# Swapping side chains on a minibinder for a DUF4280 protein

The target is a DUF4280 domain-containing protein from Planctomycetota.

Target sequence: MAGNAVNSGTSTIKCSYGSAPVPFLNVENPSYMVGETPGGTIGNAIPFTNIPTFGQCMCMDNPENAAFDETGVYAPCVPVTESWIPDEPNITFQGLPVLDKATKCMCDWGGEISVETASEIGDFVS

Starting binder: NEVLRELRRRVYEVVKEFLKREAKGGIRLSEADLEVVLLIARAYSNKAFYRRYGREYRREGIVEISEEELEKVIEEALEKARENLRLYIRARNQ

All structures and binding changes here are computed by a model, not measured.

## 1. I40V+K47F

Q: Does I40V+K47F enhance predicted binding to the target?

A: No, it greatly reduces it. On the starting binder's helix 2, I40 rests against target F48, while K47 touches target V80 and forms salt bridges with E82 and D108. Valine shortens the reach and phenylalanine removes the charge. The model cannot place this mutant reliably, and either swap could be responsible.

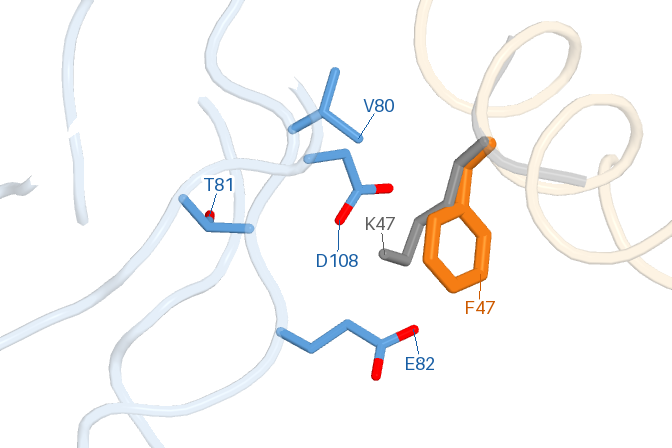
K47F overlaid on the baseline pose near target V80, E82 and D108, with the old side chain gray, the new one orange and target residues blue. The close-ups each come from a single predicted structure, whose polar contacts are dashed; a bond that most other predictions lack is treated as absent in the text.

## 2. A43W+K47F

Q: Assume A43W+K47F is introduced. Is binding predicted to drop?

A: Yes, steeply, and the pose is again uncertain. The binder's small A43, also on helix 2, sits against target V78, where tryptophan may not fit. But K47's charge is gone too, so crowding is only one candidate.

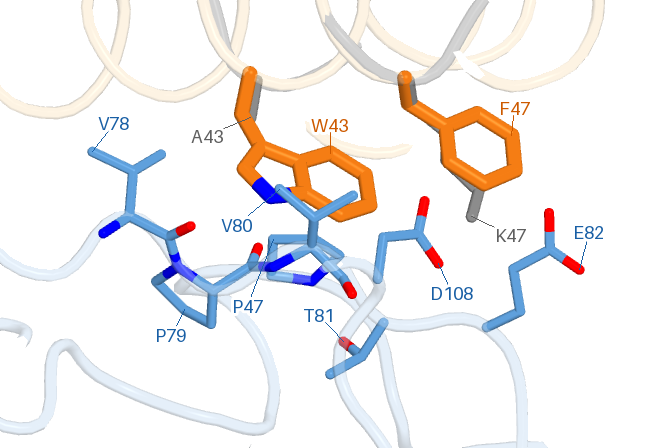
A43W+K47F overlaid on the baseline pose near target V78, V80, E82 and D108.

## 3. K47E

Q: Is predicted binding enhanced by K47E?

A: No, it is diminished, and no dependable pose emerges. This lone swap puts a negative charge where lysine paired with the target's acidic E82 and D108, probably turning attraction into repulsion.

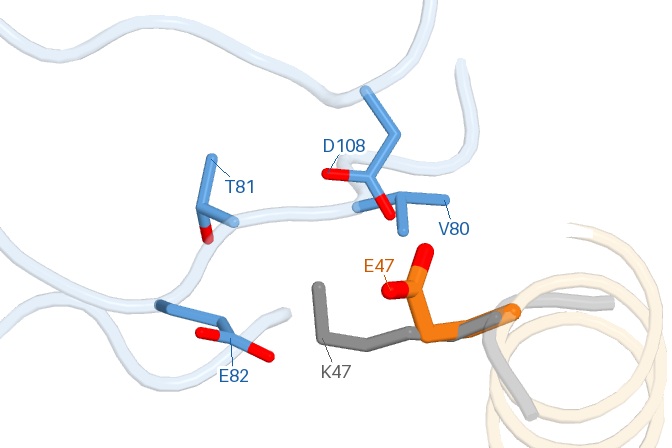
K47E overlaid on the baseline pose near target V80, E82 and D108.

## 4. I40N+R42A

Q: Should we expect I40N+R42A to make the binder stick better?

A: No, predicted binding is much worse, with no trustworthy pose. Asparagine brings a polar group to the greasy contact with target F48, and alanine cannot make helix 2's salt bridge from R42 to target E64. Either could be costly, and the starting design remains the baseline.

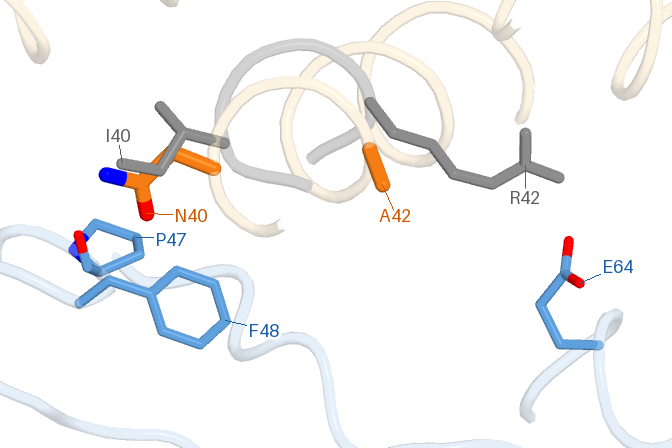
I40N+R42A with target P47, F48 and E64.

## 5. Y50F+N84Y

Q: Would Y50F+N84Y help or hurt the modelled interaction?

A: It helps, and becomes the baseline. On helix 2, F50 keeps tyrosine's contacts with target P63 and W109 without the hydroxyl. On helix 3, N84 touched target I46 and hydrogen-bonded to the backbone of P47, whereas Y84 lies against that proline.

Binder A43 and Y44 gain target V80, and binder L87 reaches target I46. The added nonpolar contact may outweigh losses such as binder K80's salt bridge to target E82, though neither swap can claim the credit alone.

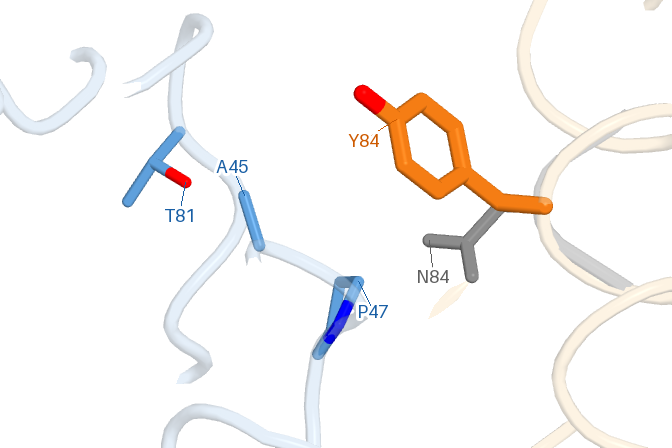
N84Y near target A45, P47 and T81, with the old binder overlaid on the new pose.

## 6. F50L

Q: Does F50L retain, exceed or fall short of the baseline's predicted binding?

A: It exceeds it and is carried forward. Leucine keeps target W109 but lets go of P63, and the pose shifts. Binder Y44 now meets target P47 and hydrogen-bonds to the backbone of T81, while binder Y84 leaves that proline. The smaller side chain may let helix 2 settle more comfortably.

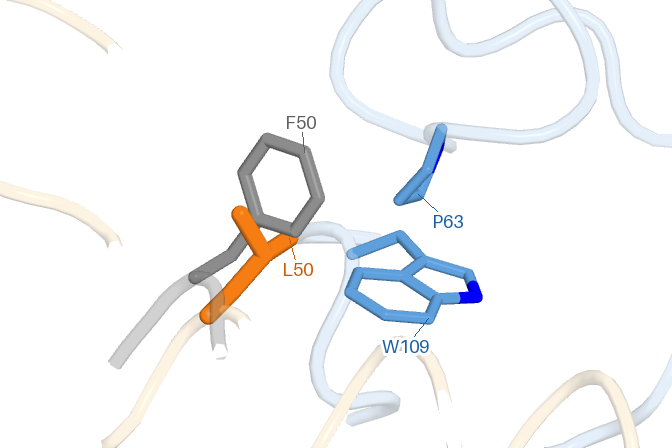
F50L with target P63 and W109.

## 7. I40L+K47R

Q: Does I40L+K47R enhance predicted binding?

A: No, it reduces it. L40 touches target P47 as well as F48, and R47 preserves the salt bridges to target E82 and D108. However, binder Y44 loses its hydrogen bond to target T81, and binder Y84 loses target F48. Which swap is responsible is unclear.

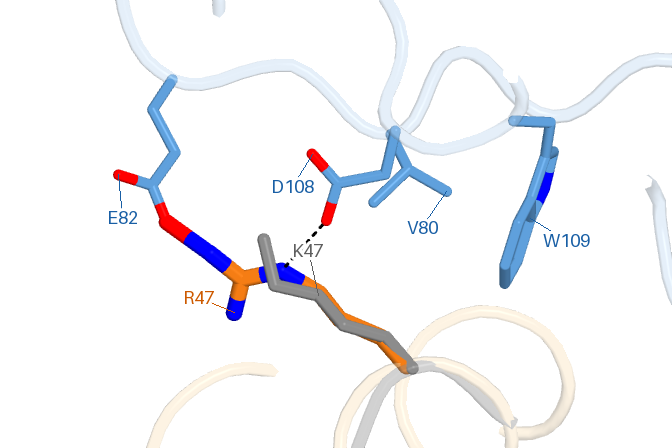
K47R with target V80, E82, D108 and W109.

## 8. L4F+I40L

Q: Suppose we introduce L4F+I40L. Is binding predicted to drop?

A: No, it is predicted to rise sharply, making this the baseline. On helix 1, L4 only grazed target P63, but the larger F4 lies against it, and aromatic rings often pair well with proline. L40 again spans target P47 and F48. Binder L39 gains target P76, and binder Y84 gains target I46 and P47.

Y44's hydrogen bond disappears here too, so that loss alone is unlikely to explain mutant 7. Broader nonpolar contact probably drives the gain, with each swap's share unknown.

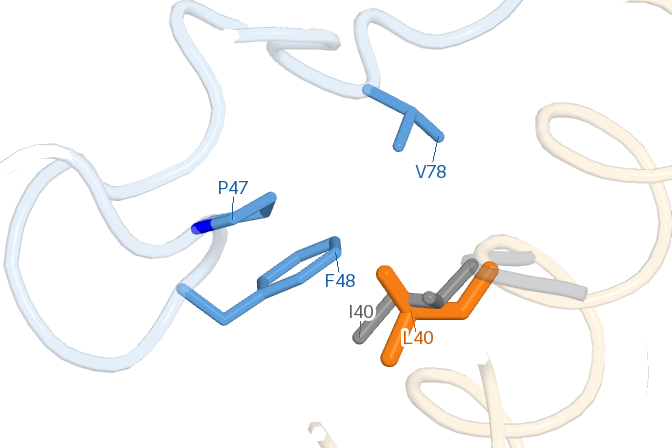
I40L with target P47, F48 and V78.

## 9. E13L+A91V

Q: Is predicted binding enhanced by E13L+A91V?

A: No, it is diminished. Position 13 on helix 1 has no stable target contact in either form. On helix 3, A91 skims target V27 and T49, whereas V91 presses against target E28. Binder Y88 loses a backbone hydrogen bond to target T49 and binder Q94 leaves target V27, so the added bulk may displace the helix's end.

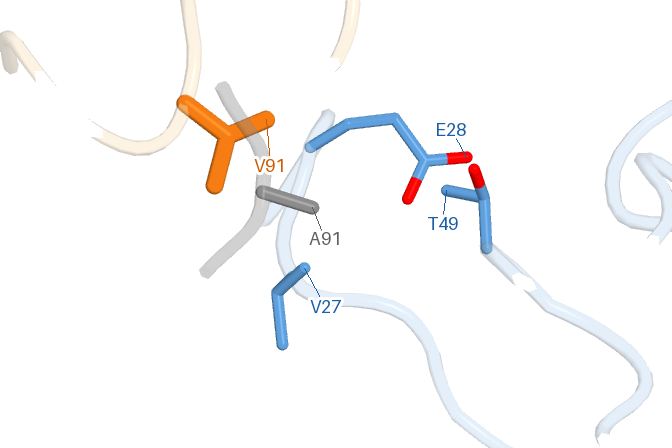
A91V with target V27, E28 and T49.

## 10. R8K+L40I

Q: Is R8K+L40I expected to make the binder stick better?

A: No, predicted binding is far worse. On helix 1, R8 forms a salt bridge with target E64 that the shorter lysine fails to hold. I40 keeps target F48 but gives up P47. The Y88 hydrogen bond and Q94 contact also go, so several losses could contribute.

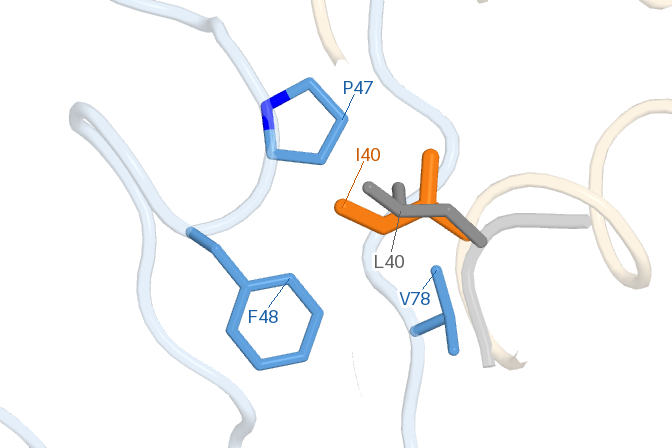
L40I with target P47, F48 and V78.

## 11. V36A+L87V

Q: Would V36A+L87V help or hurt the modelled interaction?

A: It hurts badly. On helix 2, A36 still touches target F48, as valine did. On helix 3, shortening L87 trades target I46 for the more polar T49, and the Y88 hydrogen bond and Q94 contact are lost. Trimming both side chains may loosen the hydrophobic fit.

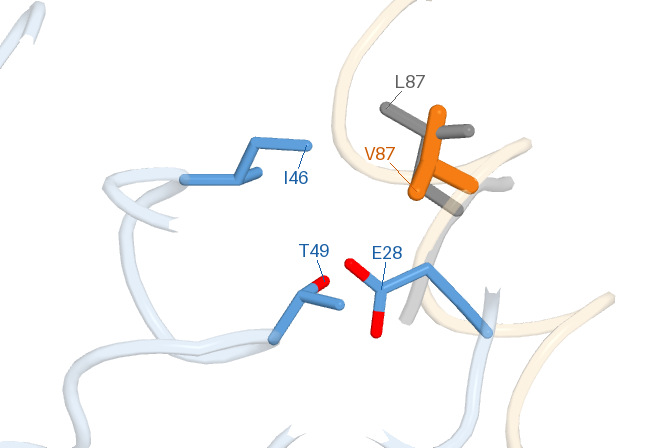
L87V with target E28, I46 and T49.

## 12. V36A+A77G

Q: Does V36A+A77G retain, exceed or fall short of the baseline's predicted binding?

A: It roughly retains it, and the baseline stays. A36 keeps target F48, while position 77 on helix 3 has no lasting target contact before or after. Binder R5 gains a salt bridge to target E70, and binder Q94 loses target V27. Alanine at 36 seems tolerable in this company.

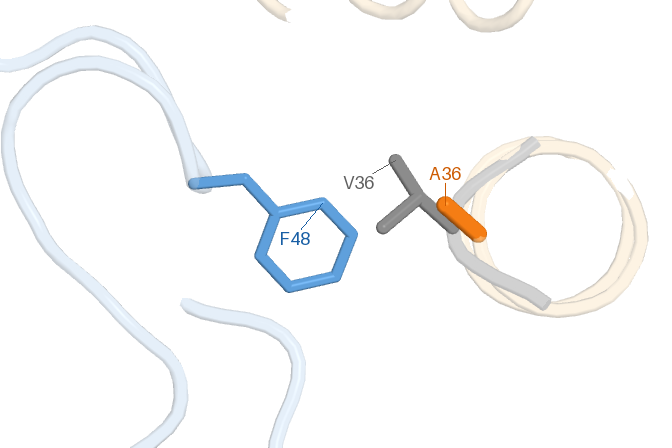
V36A with target F48.

## 13. V36A+A91V

Q: Does V36A+A91V enhance predicted binding?

A: No, it reduces it substantially. A36 still meets target F48, and V91 contacts target V27 and E28. As in mutant 9, the Y88 hydrogen bond and Q94 contact vanish. Both mutants carrying V91 decline, which casts suspicion on it, although it is never tested alone.

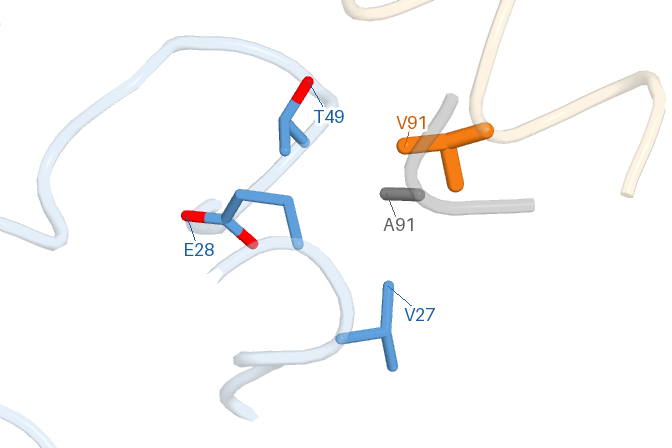
A91V with target V27, E28 and T49.

## 14. K47R+R59E

Q: With K47R+R59E in place, is binding predicted to drop?

A: Yes, by a lot. R47 keeps lysine's contacts with target V80, E82 and D108, and position 59 on helix 2 makes no consistent target contact with either charge. Y88's hydrogen bond and Q94's contact are lost. The charge reversal might be unfavorable toward this acidic target, but the contacts offer no clear cause.

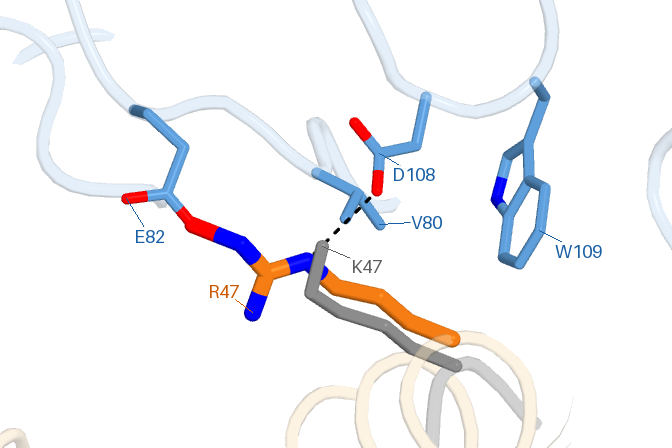
K47R with target V80, E82, D108 and W109.

## 15. L40I+I62V

Q: Is predicted binding enhanced by L40I+I62V?

A: No, it is greatly diminished. Binder position 62, in a loop, holds no target contact either way. I40 again gives up target P47, binder Y84 loses target I46 and P47, and binder Y88 loses target F48. Isoleucine branches closer to the backbone than leucine and may fit this patch less well, though I62V could act indirectly.

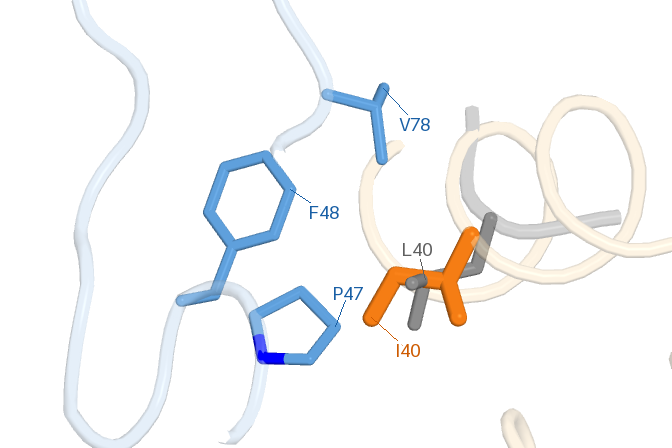
L40I with target P47, F48 and V78.

## 16. R42K

Q: Would you expect R42K to make the binder stick better?

A: No, predicted binding is much worse. R42 forms a salt bridge with target E64, while lysine hardly reaches it. The charge is unchanged and this is the only swap, so arginine's length and broad, hydrogen-bonding tip are probably what matter.

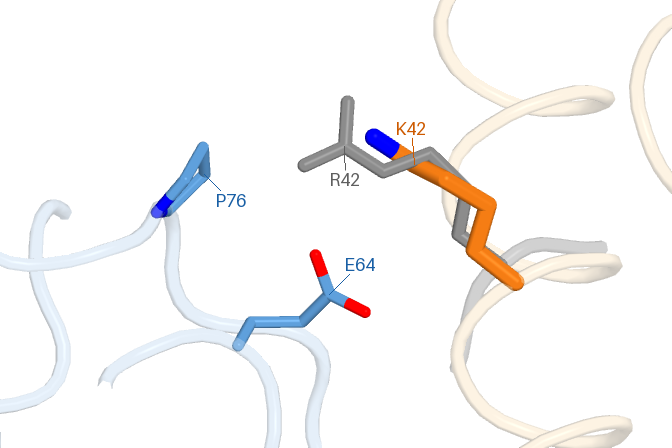
R42K with target E64 and P76.

## 17. K47R+L87V

Q: Would K47R+L87V help or hurt the modelled interaction?

A: Neither, really, so the baseline stands. R47 keeps its salt bridges to target E82 and D108, and V87 exchanges target I46 for E28 and T49. Binder R51 gains a salt bridge to target D108, which may offset a loss. Both swaps appeared in weaker mutants, so their effects seem to depend on context.

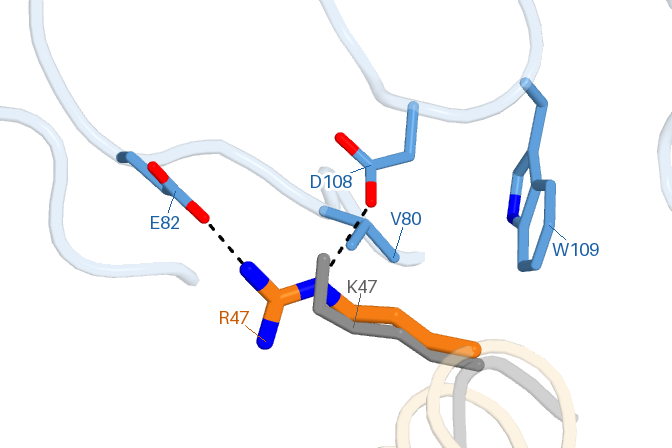
K47R with target V80, E82, D108 and W109.

## The best design and what the target wants

The best design is mutant 8, which carries L4F+I40L+Y50L+N84Y relative to the start. It is predicted to bind far better, with a confidently modelled interface.

Final binder: NEVFRELRRRVYEVVKEFLKREAKGGIRLSEADLEVVLLLARAYSNKAFLRRYGREYRREGIVEISEEELEKVIEEALEKAREYLRLYIRARNQ

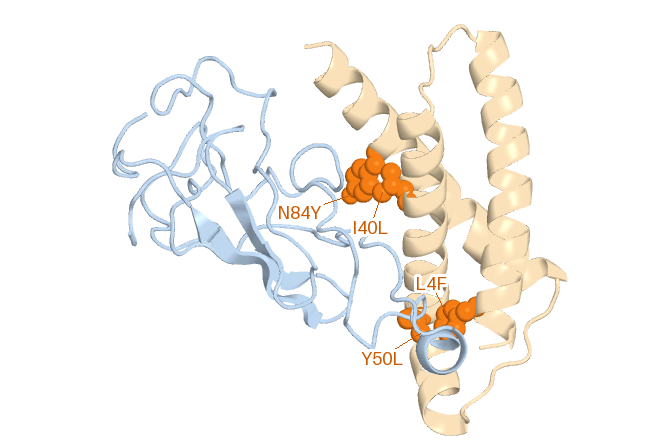
The final complex, with the target pale blue, the binder pale orange and side chains that differ from the start as orange spheres.

The predictions favor a hydrophobic face flanked by positive charges. Binder V36, L39, L40, Y84, L87 and Y88 cover target I46, P47 and F48, while binder A43 and Y44 meet target V78 and V80. Leucine beats phenylalanine at binder position 50, against target W109. Leucine at 40, tyrosine at 84 and phenylalanine at 4, on target P63, also look favorable, though each arrives with another swap.

For the target's acidic residues, the predictions favor arginine at binder 42, and probably at 8, facing target E64. Binder 47 needs a positive charge for target E82 and D108, with lysine the safer choice.

They disfavor glutamate at binder 47 and lysine at 42 most clearly. Paired swaps also suggest avoiding phenylalanine at 47, tryptophan at 43, a polar or smaller residue at 40, and extra bulk at 91.